The binder covered a broad surface of a toxin-activating lysine-acyltransferase from Phascolarctobacterium, made up of exposed strand edges, a largely nonpolar patch and a loop rich in lysine and arginine. A minibinder of 72 residues, it laid a strand along one edge, rested two helices on the patch and ran its tail along further target strands.

Target sequence: MAIANKQYVLAMSEKGTPLFYMAWANFDAAAESDYLTRYNLALTPQNWNCGDRPWVLFVVSPLGGRLQECSNWCRKNLFKDEPEVRFLYHEGKKRGKRVLCKRGTNITAAASLKWHLANPPLVEAPMQLEKDVAALLRS

Starting binder sequence: NSMEFNGNYITVDVDLPELTDEQEEELNDFAAAQMLALVKDDEEDVEALEEFIAAARAKGEPLYGGSKDFFQ

A model of the two together, with the target as the first chain:
């Protein structure tokens, strides 16, 4: 699998067939807010690497068979020490309305949650906590 | 805003405006252009990625964001 050192991964089979593409940005809070609130994804050269919030922007895996393997590789090799990696999670053909936040492999669930609550993806912190979340914060 | 936590990930619902089909197409056009711009200096990567993008668009999946199976 050939992996580039830029802010993308293009994974190829041994026969040279593309299997997986992923690209990410490192946003600050302002860039993240623009990305989430603007219809056109608000990506500029200035915000591709302006902060400490990694966002997966583009994922292509039309064959489907290697998606989990390639994404696990990315989490273990590119994002292992990140409190969270974030992406818009789409359903069907429409822009997603959910942010999925996945902790790095070296990061505990408690550390990731504490970071998340201090760094909500939008300005306002979540107002509701489930019982298991509250218990985790107390531990 | 609502939050859901399962130990491995957190899901946050955001209140984003609905897009028309035309706006969705514009968004996918933008995503394709951004993907190609990132690899533009690697001629072999550009050719491979162009075919890959075309296959994904033929299936109707968004090029931006992740599917529910990503990072599962």
């Amino acid at each position: 699998m050939a992996i580039a050192n830029k802010q993308y991964v293009l994974a190829m089979s041994e026969k040279g067939t593309p299997l997986f593409y992923m690209a990410w940005a490192n946003f600050d809070a302002a860039a993240e807010s623009d990305y989430l609130t603007r219809y056109n994804l608000a990506l500029t050269p200035q915000n591709w690497n302006c902060g400490d919030r990694p966002w997966v922007l583009f994922v292509v895996s039309p064959l489907g068979g290697r998606l989990q393997e390639c994404s696990n590789w990315c989490r273990k090799n590119l994002f292992k020490d990140e409190p969270e990696v974030r992406f818009l999670y789409h359903e069907g053909k429409k822009r997603g309305k959910r942010v999925l936040c996945k902790r790095g492999t070296n990061i505990t669930a408690a550390a990731s949650l504490k970071w998340h609550l201090a760094n909500p993806p939008l300005v306002e912190a979540p107002m509701q906590l489930e019982k298991d979340v509250a218990a985790l914060l107390r531990s | 805003n609502s939050m859901e936590f399962n130990g491995n990930y957190i899901t946050v619902d955001v209140d984003l405006p609905e897009l028309t089909d035309e706006q969705e197409e514009e968004l996918n056009d933008f995503a394709a252009a951004q993907m190609l711009a990132l690899v533009k200096d690697d001629e072999e990567d550009v050719e491979a990625l162009e075919e890959f993008i075309a296959a994904a668009r033929a299936k109707g999946e968004p090029l931006y964001g992740g599917s529910k199976d990503f990072f599962q």

All structures and binding outcomes described here came from computational prediction, not from measurement. Each trial made one or more replacements in the working design, the best binder up to that point, and was judged against it.

In the first trial, Asp69→Phe was predicted to make binding little different. The aspartate, in the binder's tail, had only grazed target Leu67 and Gln68, and the phenylalanine only grazed target Ser71. Neither side chain was much engaged, which probably explained why so large a chemical change mattered so little. The working design stood.

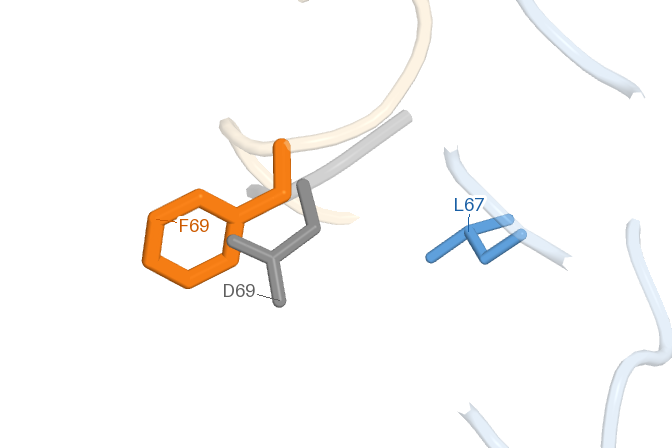
Asp69→Phe near target Leu67, with the old side chain gray, the new one orange and target residues blue. Each close-up shows one of several predicted models, with close polar atoms joined by dashes; the text goes by what most predictions agree on, which may be fewer bonds.

From what the model said, Val12→Glu/Leu63→Arg likely diminished binding greatly. Glu12 retained the valine's backbone pairing with target Val99 and its contact with Pro121, adding a hydrogen bond to His116. Arg63, however, lost the leucine's backbone bond to target Val59, and the whole binder shifted. Charges at these two pairing sites may have been hard to accommodate, although their effects could not be separated. Both were discarded.

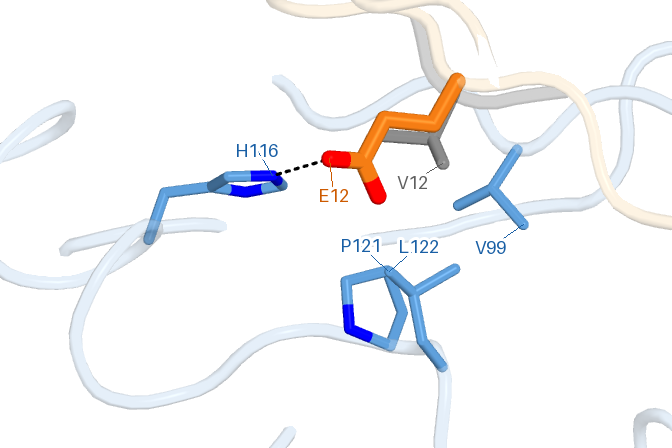
Val12→Glu with target Val99, His116, Pro121 and Leu122.

Phe5→Leu/Val14→Tyr/Gly66→Ile was computed to weaken binding to the target and was not kept. Leu5 preserved contacts with target Val133 and Leu136, while Tyr14 exchanged packing on target Lys97 for Pro121. Ile66 reached target Val56, Val59 and Phe87, but of the glycine's backbone bonds to Leu88 and His90, only the latter survived. The new packing may not have repaid the disturbance to the backbone.

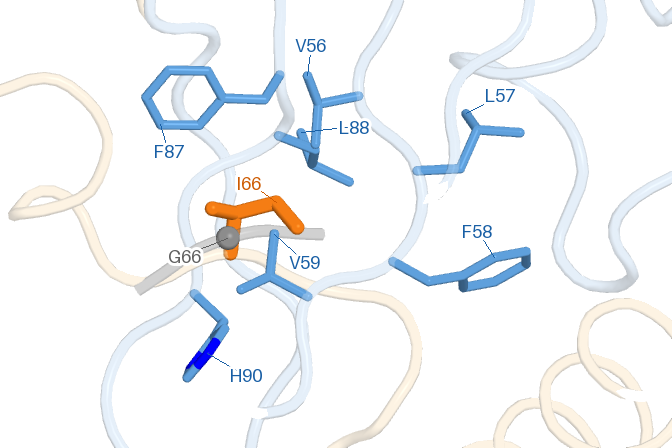
Gly66→Ile among target Val56, Val59, Phe87, Leu88 and His90.

The variant Phe52→Ile was classed by the prediction as roughly affinity-preserving. In the binder's second helix, the phenylalanine had lain against target Pro18, Leu19, Phe20, Tyr21, Val60 and Pro62. Isoleucine lost Leu19 and Tyr21, but nearby binder Ala48 gained target Leu10 and Met12. An aromatic ring thus seemed dispensable, though the working design did not change.

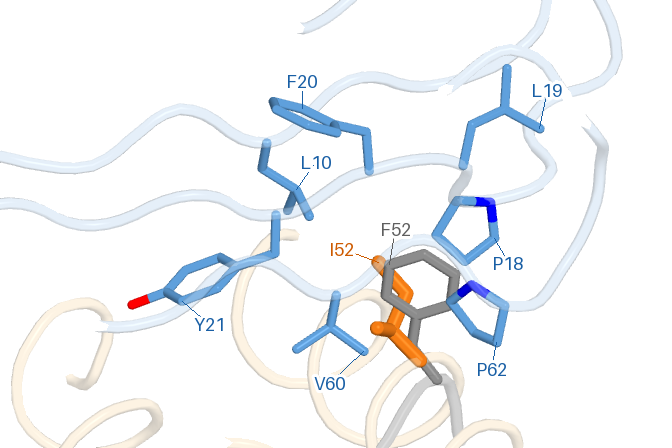
Phe52→Ile beside target Pro18, Phe20, Val60 and Pro62.

The expectation for Val39→Met/Gly66→Lys/Asp69→Met was much weaker binding. Met39 added target Leu10 to the valine's contact with Tyr8, and Met69 settled against target Leu67. Lys66, though, lost both of the glycine's backbone bonds, to target Leu88 and His90. This second disruption at position 66 suggested that the tail needed glycine to lie close to the target, although neither substitute had been tested alone. The set was rejected.

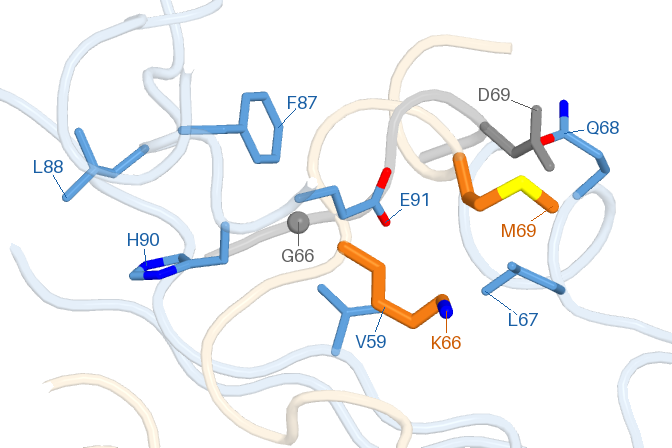
Gly66→Lys and Asp69→Met near target Val59, Leu67, Leu88 and His90.

With Phe52→Trp/Ala56→Lys, predicted affinity fell sharply. Phe52 had occupied the patch around target Pro18 and Pro62, with Ala56 at its margin near Val60. The model could not place the variant reliably, so no new contacts could be read. Two larger side chains on one helix face might have caused crowding, and neither was retained.

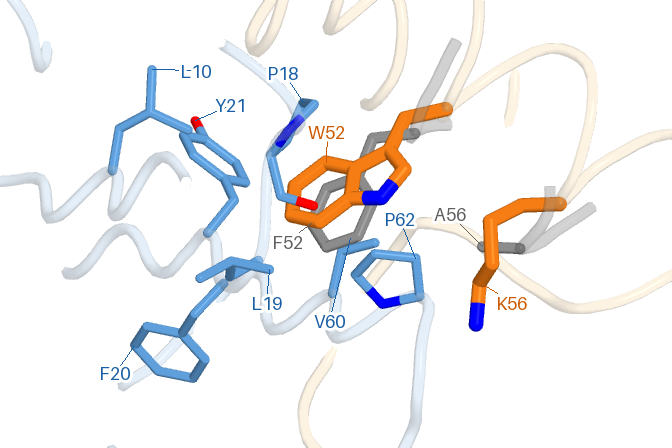
Phe52→Trp and Ala56→Lys with target Pro18, Phe20, Tyr21, Val60 and Pro62.

Leu16→Tyr/Leu19→Ala/Phe52→Ala was predicted to make binding weaker. In the loop before the binder's first helix, Tyr16 hydrogen-bonded to the backbone of target Leu36 but gave up packing on Leu88 and Arg95. Ala19 also lost target Arg95, and Ala52 reached only Pro18 and Pro62. Thinner nonpolar packing in two regions was a plausible cause, and the variant was dropped.

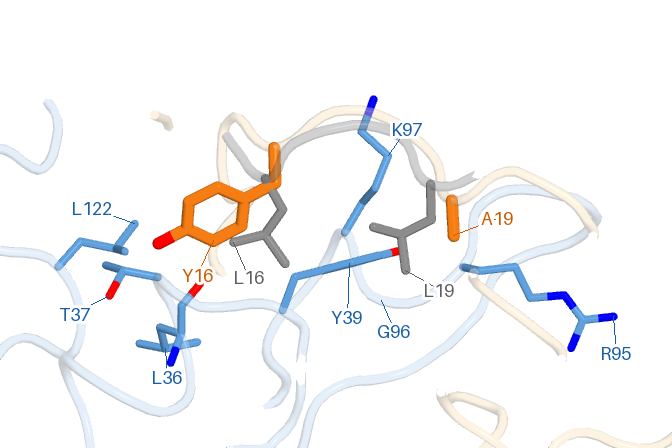
Leu16→Tyr and Leu19→Ala near target Leu36, Tyr39 and Arg95.

According to the model, Tyr9→Met/Val14→Arg likely diminished binding. Met9 touched target Leu100 and Lys102, as the tyrosine had. Arg14 formed hydrogen bonds to the backbone of target Leu36 and Gly96 but lost the valine's packing on Val99. It also brought a positive charge close to target Lys97, which may have offset those bonds. The pair was set aside.

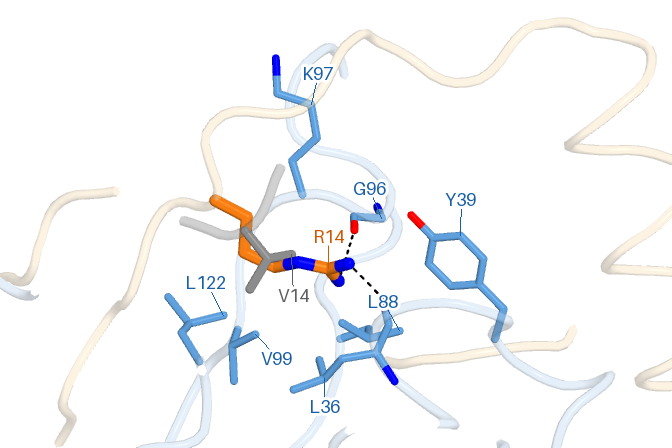
Val14→Arg among target Leu36, Gly96, Lys97, Val99 and Leu122.

Phe52→Leu in the binder was computed to strengthen binding. Leucine kept target Pro18, Leu19, Phe20 and Pro62 while releasing Tyr21 and Val60. Along the same helix, binder Ala48 gained target Leu10 and Met12, and Glu51 gained Pro18, suggesting that a smaller residue let the helix seat better. Isoleucine had allowed the same Ala48 contacts without a benefit, so the shape of leucine, which still reached Leu19, probably mattered too. Leu52 entered the working design.

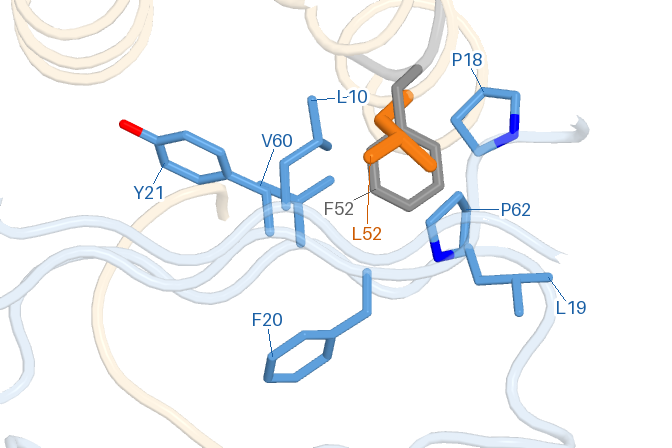
Phe52→Leu against target Pro18, Leu19, Phe20 and Pro62.

The variant Phe5→Val/Ile10→Phe/Ala48→Gly was predicted to be strongly affinity-lowering. Phe5 had by then rested on target Leu113, whereas Val5 found no stable partner. Phe10 kept the isoleucine's pairing with target Cys101 and added contacts, including Glu84. Gly48 lost target Leu10 and Met12 and scarcely reached Pro18. Lost packing, perhaps compounded by glycine's tendency to loosen helices, could have explained the decline. None was carried forward.

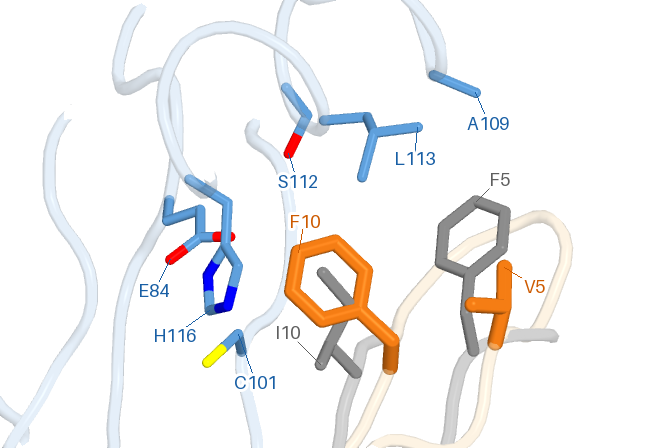
Ile10→Phe and Phe5→Val near target Glu84, Cys101, Leu113 and His116.

Asp45→Ile/Lys59→Trp/Gly60→Gln was expected to weaken binding. Ile45 still touched target Leu10 but could not reproduce the aspartate's hydrogen bond to Tyr8. Trp59 lost the lysine's packing and hydrogen bond at target Pro62. Gln60 gained a bond to target Lys93, apparently too little compensation, and the working design remained as it was.

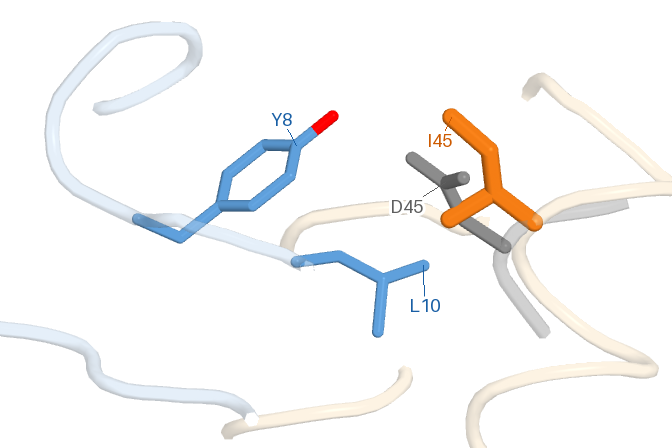
Asp45→Ile beside target Tyr8 and Leu10.

For Tyr64→Asp/Lys68→Gly/Phe70→Asp, predicted affinity went down. Asp64 stayed against target Phe58 and formed a salt bridge with Arg95, while Gly68 all but lost the lysine's contact with target Tyr89. Phe70 had sat among target Phe20, Met22, Val56, Val59, Ser71 and Phe87, but Asp70 met only Val59 and Leu67. A carboxylate in such nonpolar surroundings was probably costly, and the variant was discarded.

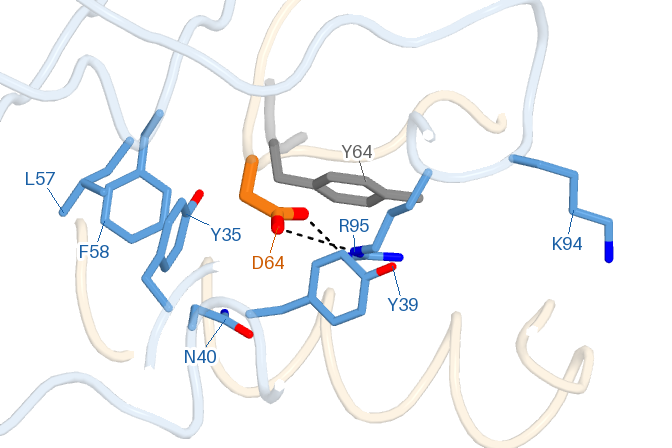
Tyr64→Asp near target Phe58, Lys94 and Arg95.

Leu27→Arg/Asp69→Tyr was predicted to make binding stronger. Leu27, in the first helix, had touched target Arg95; the arginine instead lay against Tyr39 and hydrogen-bonded to its backbone. Tyr69 stayed at the fringe, as the aspartate had, only brushing target Gln68 and Ser71. The contacts pointed toward Arg27, but this trial alone could not divide the credit. Both replacements joined the working design.

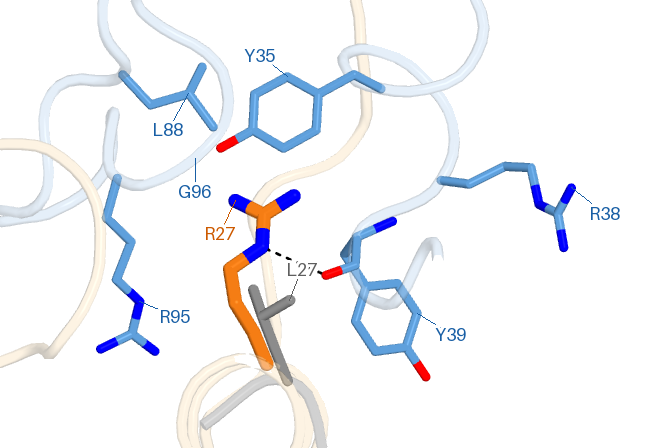
Leu27→Arg with target Tyr35, Arg38, Tyr39 and Arg95.

From the model's account, the reversal Arg27→Leu likely diminished binding. Leucine touched target Leu41, but the packing and hydrogen bond at Tyr39 disappeared, as did a salt bridge between binder Asp13 and target Lys94. Because Tyr69 remained, this trial isolated a contribution from Arg27, whose long, hydrogen-donating side chain seemed suited to the exposed backbone of that target loop. Arginine was retained.

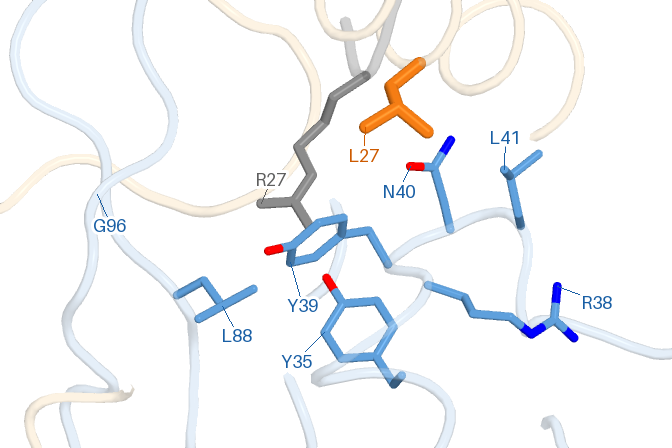
Arg27→Leu near target Tyr39, Asn40 and Leu41.

Gln34→Phe in the binder's first helix was computed to weaken binding. The glutamine had hydrogen-bonded to the backbone of target Leu41 and Leu43 while packing on Ala42 and Phe58. Phenylalanine packed on target Leu43, Trp48 and Phe58 but could make neither bond. Even beside nonpolar side chains, the target's backbone seemed to need a polar partner, and Gln34 stayed.

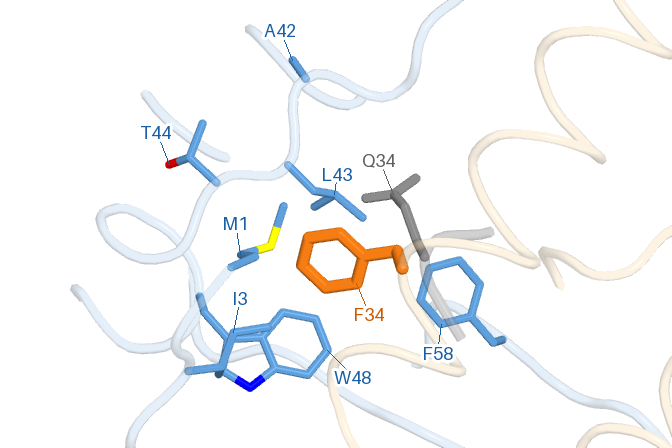
Gln34→Phe among target Ala42, Leu43, Trp48 and Phe58.

The variant Asp45→His was rated by the model as about affinity-preserving. Like aspartate, histidine hydrogen-bonded to target Tyr8 and packed on Tyr8 and Leu10. Together with the earlier isoleucine variant, this suggested that hydrogen bonding mattered more here than negative charge. The working design kept Asp45.

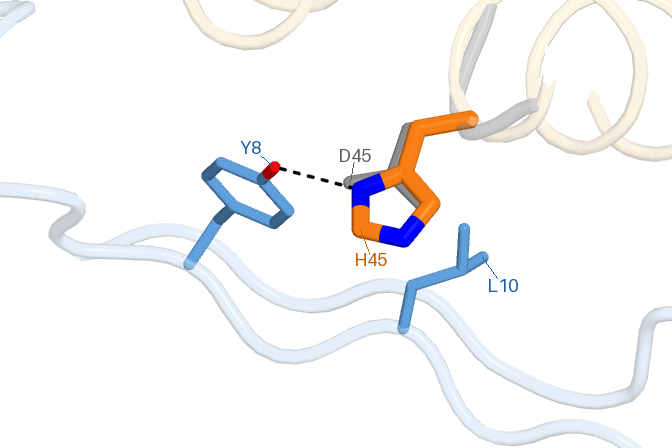
Asp45→His beside target Tyr8 and Leu10.

Leu63→Ile was expected to leave binding essentially unchanged. Both isomers paired through their backbone with target Val59 and packed on Val60. Unlike the arginine tried earlier, isoleucine preserved the nonpolar character of the position, which presumably sufficed. Leu63 remained.

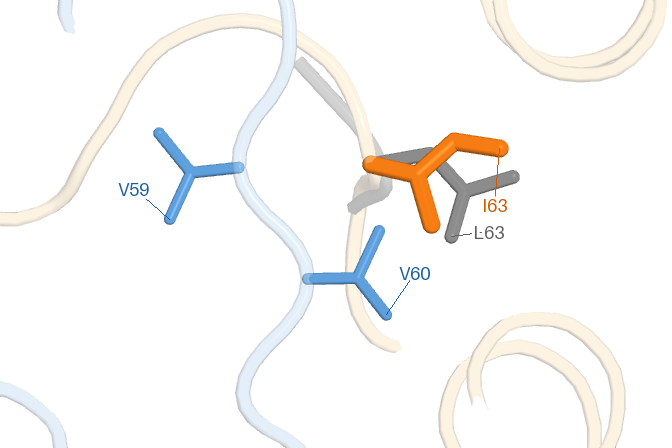
Leu63→Ile next to target Val59 and Val60.

With Thr11→Val/Phe70→Val/Phe71→Trp, predicted affinity went up. Val11 matched the threonine's contacts with target Arg98 and Leu100. Val70 retained only target Leu67 and Phe87 from the phenylalanine's wider set. Trp71 kept contacts with target Val56, Ser71, Arg75, Phe79, Val85 and Lys102, reached Phe87 as well, and hydrogen-bonded to the backbone of Ser71. Shrinking one residue may have made room for its larger neighbor, but no replacement was tested alone. All three entered the working design.

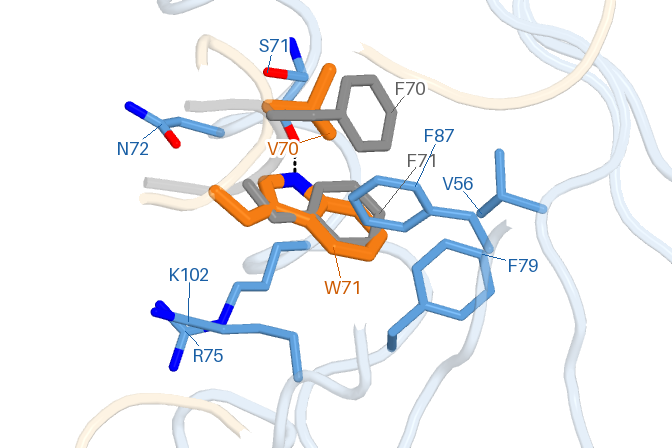
Phe71→Trp and Phe70→Val among target Val56, Ser71, Arg75, Phe79, Phe87 and Lys102.

Met35→Arg/Ala48→Arg was predicted to make binding much weaker. Arg35 kept the methionine's packing on target Tyr21 and Phe58 and gained a backbone bond to Tyr21, but lost Val60. Arg48 touched the same target residues as alanine, Leu10, Met12 and Pro18. The similar contacts probably concealed the cost of pressing two bulky, charged groups onto a nonpolar surface. The pair was rejected.

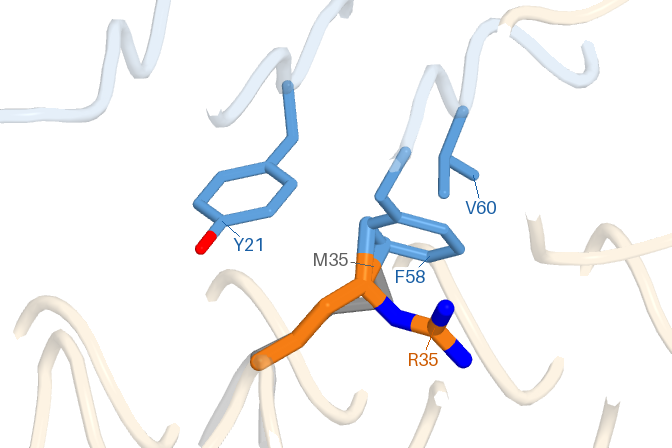
Met35→Arg against target Tyr21, Phe58 and Val60.

The best design overall therefore carried Thr11→Val/Leu27→Arg/Phe52→Leu/Asp69→Tyr/Phe70→Val/Phe71→Trp. It was predicted to bind far better than the starting design, with a confidently modelled interface.

Final binder sequence: NSMEFNGNYIVVDVDLPELTDEQEEERNDFAAAQMLALVKDDEEDVEALEELIAAARAKGEPLYGGSKYVWQ

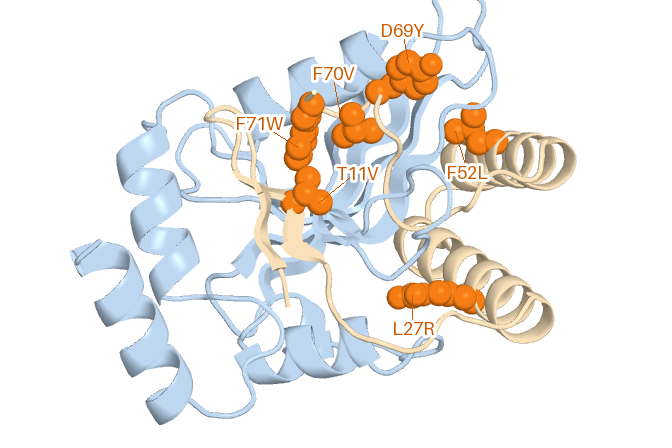
The final complex, with the target pale blue, the binder pale orange and side chains that differ from the start as orange spheres.

The predictions favored a binder that kept its backbone paired with the target in two places: binder residues 10, 12 and 14 with target Cys101, Val99 and Lys97, and binder residues 63, 65 and 66 with target Val59, Leu57, Leu88 and His90. Branched nonpolar residues suited positions 10, 12, 14 and 63, and glycine suited 66. On the target's nonpolar patch, the preferred binder residues were Met35, a small Ala48 and a medium-sized Leu52. In the tail, Trp71 beside Val70 suited the pocket around target Phe79 and Phe87, while position 69 appeared tolerant.

Polar side chains were favored where the target offered hydrogen-bonding partners: binder Arg27 at the backbone of target Tyr39, Gln34 at the backbone of Leu43, and aspartate or histidine at position 45 against Tyr8. The predictions argued against trading those bonds for nonpolar contact. Less directly, since the evidence came from combined replacements, they also argued against adding a side chain at 66, making 52 very large or very small, and placing charge on the nonpolar surfaces beneath binder positions 35, 48 and 70.